Student: The target is the chemotaxis protein CheW from an unclassified Caulobacter.

Target sequence: MTLADIHVLVRINDGEAALPRQDIAEILPLARLDRPPTAPRALAGFLNLGGVPLPVLRLGVLLGGAVPETDDLYSHIVRLKPSEDRPSVGLLVERVLDAAVTPSAAEPASPDESLNGVIAATLTINGRFVPGLDAQRLLLAEETARLAEMTTAMAERLAEWSAA

Starting minibinder: MSEIKSLDDLFKYFEEIGAEFISEEKKSENHTIKKYKFPAEKLSSVLLNLFTAGQFEDDEGFIYYINKLSVDNEEDTYIATLHIFKKEN

Predicted structure:
Amino acid sequence: MTLADIHVLVRINDGEAALPRQDIAEILPLARLDRPPTAPRALAGFLNLGGVPLPVLRLGVLLGGAVPETDDLYSHIVRLKPSEDRPSVGLLVERVLDAAVTPSAAEPASPDESLNGVIAATLTINGRFVPGLDAQRLLLAEETARLAEMTTAMAERLAEWSAA
Amino acid sequence: MSEIKSLDDLFKYFEEIGAEFISEEKKSENHTIKKYKFPAEKLSSVLLNLFTAGQFEDDEGFIYYINKLSVDNEEDTYIATLHIFKKEN
């Protein structure tokens, strides 16, 4: 139950990427996001989940792509489980292509191809090579800390409007 | 692939993909939430047919949509949370 485990296949940057299904809590439809004016390029905004903000990151930007000019109304948010060092985040993807694929092969990514460990493996899925992502390394430690600060600020803002 | 045009069509579709009813919560007289578990290999079909933007409305005045698809790590399944409203106007 390692690199060849069940994966979720997504479309991003005019290509494909895969995430281990065990890292994923749910798939959400794209909804209105609240984006702070000083947000970094990778932050699409915050999704209000019953008063609790979920930061939503553009996976394509995390993988080195550009911010798209427009978002597709059929885009999905893949919400990741929280981990020891990171609260739950959403990943905005262009499309979820397949949510129950088992790669036929997996080769550990070389250091030159790993994007600082974001790409854990090259997977073989349906005869194609697909980067397998390590959800724990999508953000650097300082990016995670900044995101946590922004999420707390958003939560306090939401609480102020509800309490008043 | 048959179009889903009504709440009854949705329930027939769930039967076709092997979905299993889990639970029902009546939030009000006009608002019901139902949960269905379905095989993970059917997720692409569910996304294509049911999980696009917006909501559905049928001739009997039901408004319905799936608001999320949760991962069930212990089984090879996904759980759809279906919201159903009965229009009052």

Tutor: Every structure and binding outcome here is predicted by a model, not measured.

Student: What does S44D+K68D do to the binder?

Tutor: It ranks lower than the start, which remains the working design. Binder S44, in helix 2, hydrogen bonds to the backbone of target L97, while K68, on strand 4, forms a salt bridge with target E26. The mutant has no reliable placement. Aspartate probably repels E26, though either mutation could be responsible.

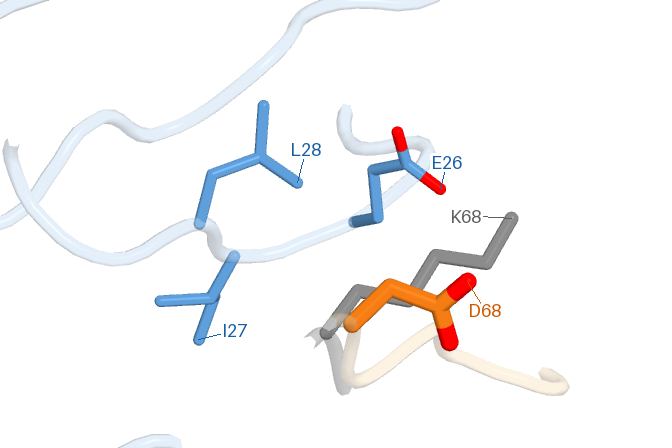
K68D beside target E26, I27 and L28, with the old side chain gray, the new one orange and target residues blue. Only one of the repeated predictions is pictured each time, with dashes for its possible hydrogen bonds; a bond that most other predictions lack is treated as absent in the text.

Student: How about F51I+T52H?

Tutor: This ranks far higher and becomes the working design. In this binder loop, F51 lies against target I27, L28, P29 and H76. I51 keeps only P29 and H76, but adds a backbone hydrogen bond to H76. H52 rests against target Y74, as threonine did.

Elsewhere, binder L48 replaces L47 against target V96, and L47 also leaves target H76. Binder K68 reaches target L28, and binder N73 hydrogen bonds to target R21. The smaller isoleucine may let the loop settle closer, but the two mutations cannot be credited separately.

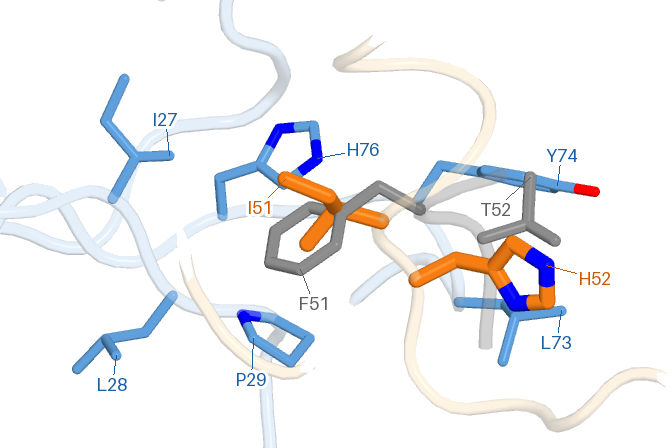
F51I+T52H with target I27, L28, P29, L73, Y74 and H76.

Student: And I51L+V71K?

Tutor: The pair is predicted to destabilize the complex greatly, leaving its arrangement uncertain. Binder V71, on strand 4, touches target R21 and A25 and pairs with the A25 backbone. Lysine would bring positive charge near R21, while leucine alters the shape meeting target P29 and H76. Either might spoil the fit.

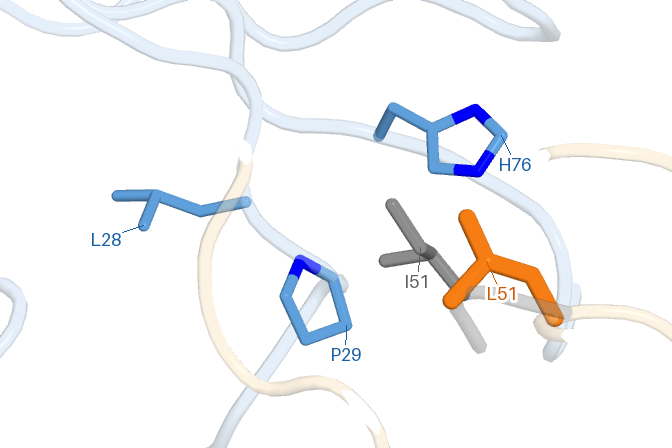
I51L overlaid on the earlier pose, near target L28, P29 and H76.

Student: What happens with S45V+I51N?

Tutor: It ranks far lower. Binder position 45, in helix 2, makes no lasting target contact as either residue. N51 hydrogen bonds to target H76 and touches target Y74, but gives up P29. A polar amide may be a poor substitute for hydrocarbon against that proline, although S45V could also matter.

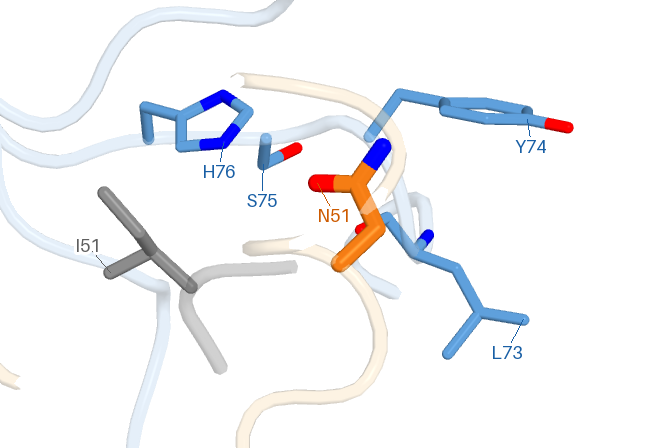
I51N with target L73, Y74, S75 and H76, the old binder overlaid on the new pose.

Student: What about L48Y?

Tutor: Alone, it ranks far below the working design. Binder L48, in helix 2, makes a hydrophobic contact with target V96, and with tyrosine the model finds no dependable binding mode. The larger ring and its hydroxyl probably fit poorly here.

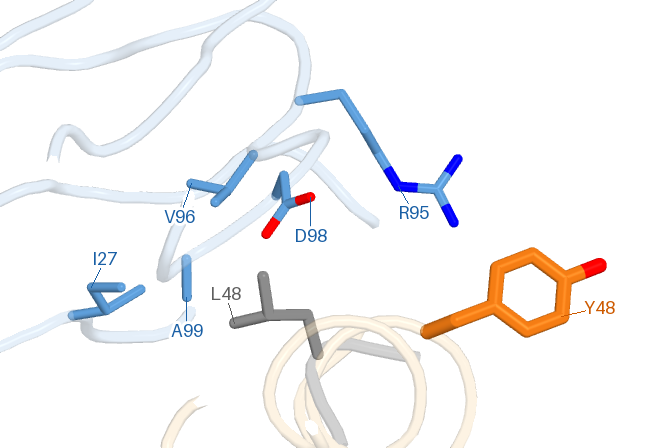
L48Y overlaid on the earlier pose, near target I27, R95, V96, D98 and A99.

Student: How does V71Y+D76L fare?

Tutor: Predicted stability falls sharply, and the docking becomes uncertain. Binder D76, on strand 5, forms a salt bridge with target R21 that leucine cannot make. Tyrosine may also crowd the spot where valine meets target R21 and A25, so the cause is ambiguous.

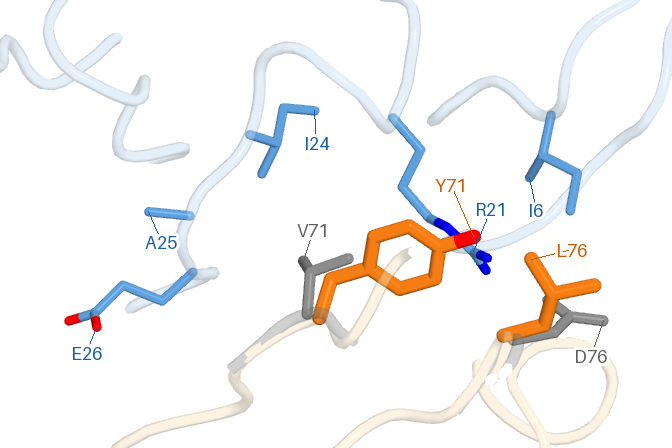
V71Y+D76L overlaid on the earlier pose, near target I6, R21, I24, A25 and E26.

Student: And H52W+V71R?

Tutor: This design also ranks far lower, with no trustworthy geometry. Tryptophan adds bulk where binder H52 meets target Y74, and arginine puts a long cation near target R21. Every replacement of V71 so far is larger, suggesting limited room, but each comes with a second mutation.

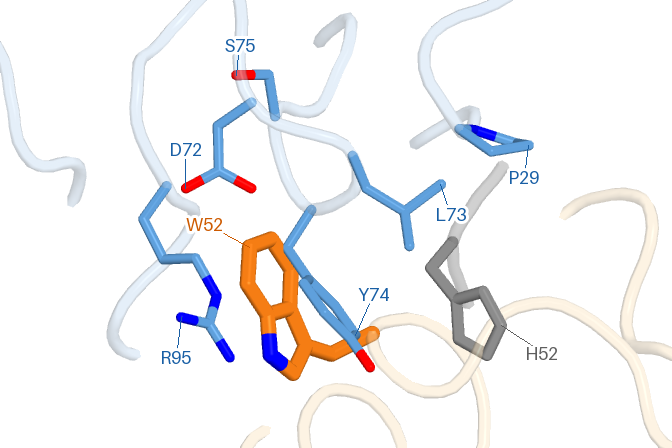
H52W overlaid on the earlier pose, near target P29, D72, L73, Y74, S75 and R95.

Student: What does I79T do?

Tutor: It is predicted to stabilize the complex and joins F51I+T52H in the working design. Binder position 79, on strand 5, has no steady target contact before or after. Binder L43 and S44 now touch target D98, and L47 regains target H76, while binder L48 leaves target V96 and Y78 leaves target A99. The effect seems indirect, and these exchanges do not clearly explain it.

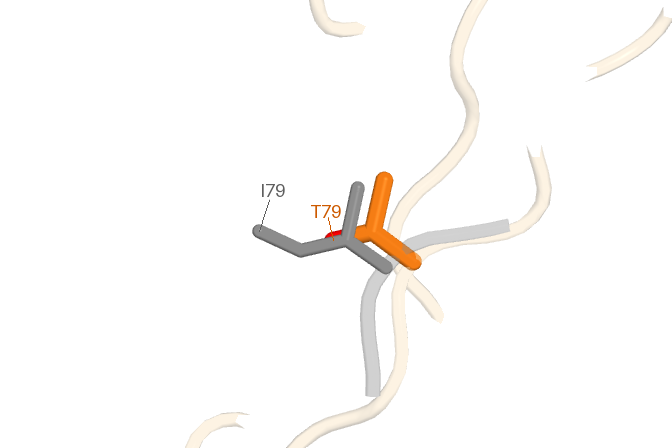
I79T, with no target residue close enough to draw.

Student: How about N67M?

Tutor: It ranks lower. Binder N67, on strand 4, only grazes target L28 and P29, and methionine grazes P29 alone. Binder I51 trades target P29 for Y74, and binder A53 loses both its packing and its backbone hydrogen bonding with target L73. Methionine may be nudging that loop out of place.

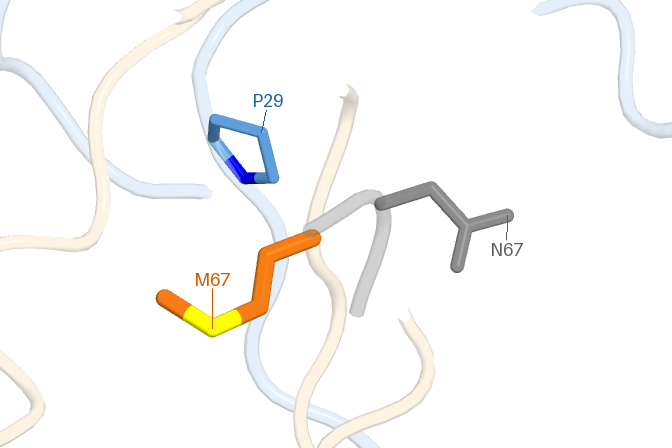
N67M beside target P29.

Student: And L47A+L69D?

Tutor: Together they are predicted to destabilize the complex severely, and no convincing arrangement emerges. Binder L47 now touches target H76 and V96, which alanine would struggle to reach. Binder L69 pairs its backbone with target I27, and aspartate, a poor strand former, could disturb that pairing.

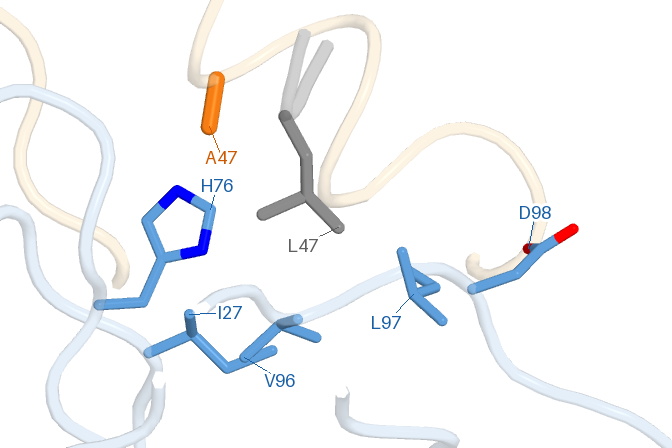
L47A overlaid on the earlier pose, near target I27, H76, V96, L97 and D98.

Student: What about L69A by itself?

Tutor: That ranks far lower too, without a reliable placement. Alanine retains the backbone groups that bond to target I27, so the contact alone does not explain the drop. Leucine's hydrophobic bulk may hold binder strand 4 in position, a job neither alanine nor aspartate would do well.

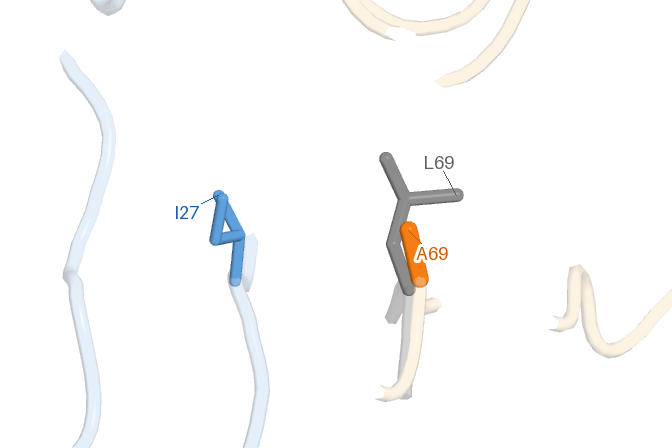
L69A beside target I27.

Student: How does L47W do?

Tutor: It falls far down the ranking, and the model cannot place it with confidence. Tryptophan is probably too bulky for the space leucine occupies against target H76 and V96. A medium hydrophobic side chain seems to suit this site, though the alanine evidence is clouded by L69D.

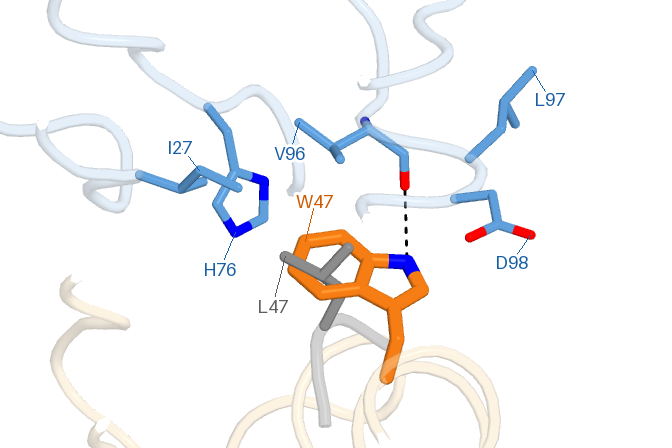
L47W beside target I27, H76, V96, L97 and D98.

Student: What comes of I51T+N73Y?

Tutor: A large predicted destabilization, with the binding mode unresolved. Binder N73, in a loop, hydrogen bonds to target R21, including its backbone, and touches target Q22. Tyrosine is unlikely to reproduce the amide's bonds. Threonine keeps isoleucine's branching but offers target P29 less hydrophobic surface, so both may contribute.

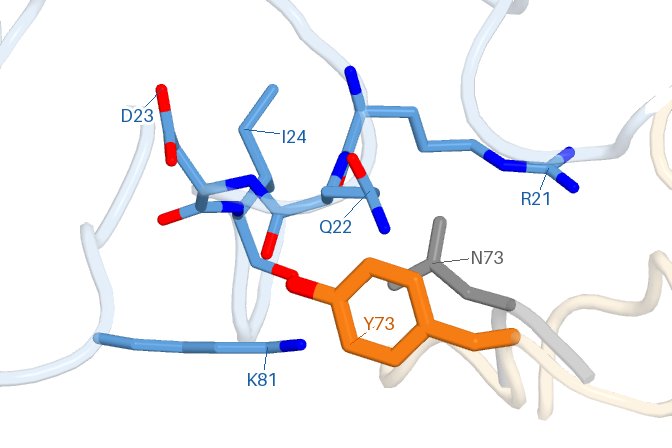
N73Y overlaid on the earlier pose, near target R21, Q22, D23, I24 and K81.

Student: And L43M+I51A?

Tutor: This ranks far lower. In binder helix 2, M43 keeps leucine's contact with target A99 but exchanges D98 for I27. A51 touches only target Y74, losing P29 and H76. Binder Y78 returns to target A99, but S44 leaves target D98 and A53 separates from target L73. Alanine may be too small to anchor the loop, though its effect is not isolated.

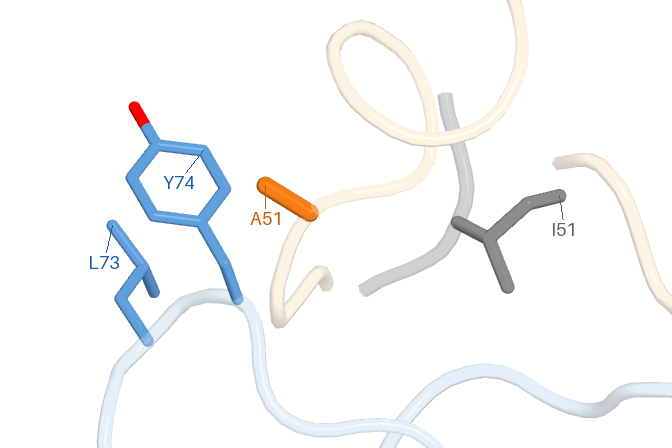
I51A with target L73 and Y74, the old binder overlaid on the new pose.

Student: What about L69D+D76G?

Tutor: They are predicted to destabilize the complex strongly, leaving no credible docking. Glycine removes the side chain with which binder D76 touches target L3 and forms its salt bridge to target R21. Aspartate again replaces the leucine that may support the pairing with target I27, and both changes could loosen the binder's sheet.

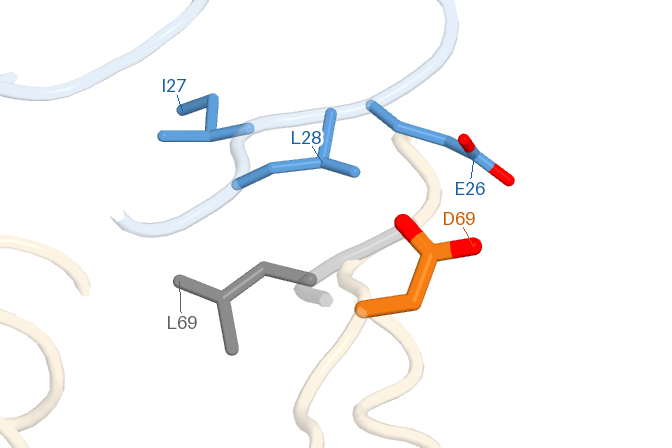
L69D overlaid on the earlier pose, near target E26, I27 and L28.

Student: Which design is best overall?

Tutor: The one carrying F51I+T52H+I79T, which ranks far above the start and has a confidently predicted interface.

Final sequence: MSEIKSLDDLFKYFEEIGAEFISEEKKSENHTIKKYKFPAEKLSSVLLNLIHAGQFEDDEGFIYYINKLSVDNEEDTYTATLHIFKKEN

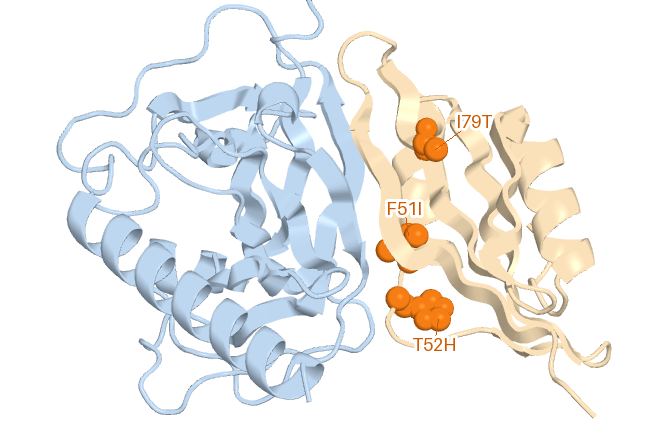
The final complex, with the target pale blue, the binder pale orange and side chains that differ from the start as orange spheres.

Student: So what does this target want from a binder?

Tutor: The predictions favor a strand that pairs with target A25 and I27, using a compact valine at binder position 71 and leucine at 69. Around it, they favor complementary polar groups: binder K68 for target E26, and binder N73, D76 and Y78 for target R21.

In binder helix 2, they favor medium hydrophobic side chains, with L43 against target D98 and A99, and L47 against target H76 and V96. The following loop does best with I51 at target P29 and H76, H52 at target Y74, and A53 bonded to the backbone of target L73. Away from the interface, threonine ranks above isoleucine at binder position 79.

Single mutations argue against tryptophan at binder position 47, tyrosine at 48, methionine at 67 and alanine at 69. Less conclusively, paired mutations argue against a negative charge facing target E26, large or positive residues at binder position 71, small or polar ones at 51, and removing the partners of target R21.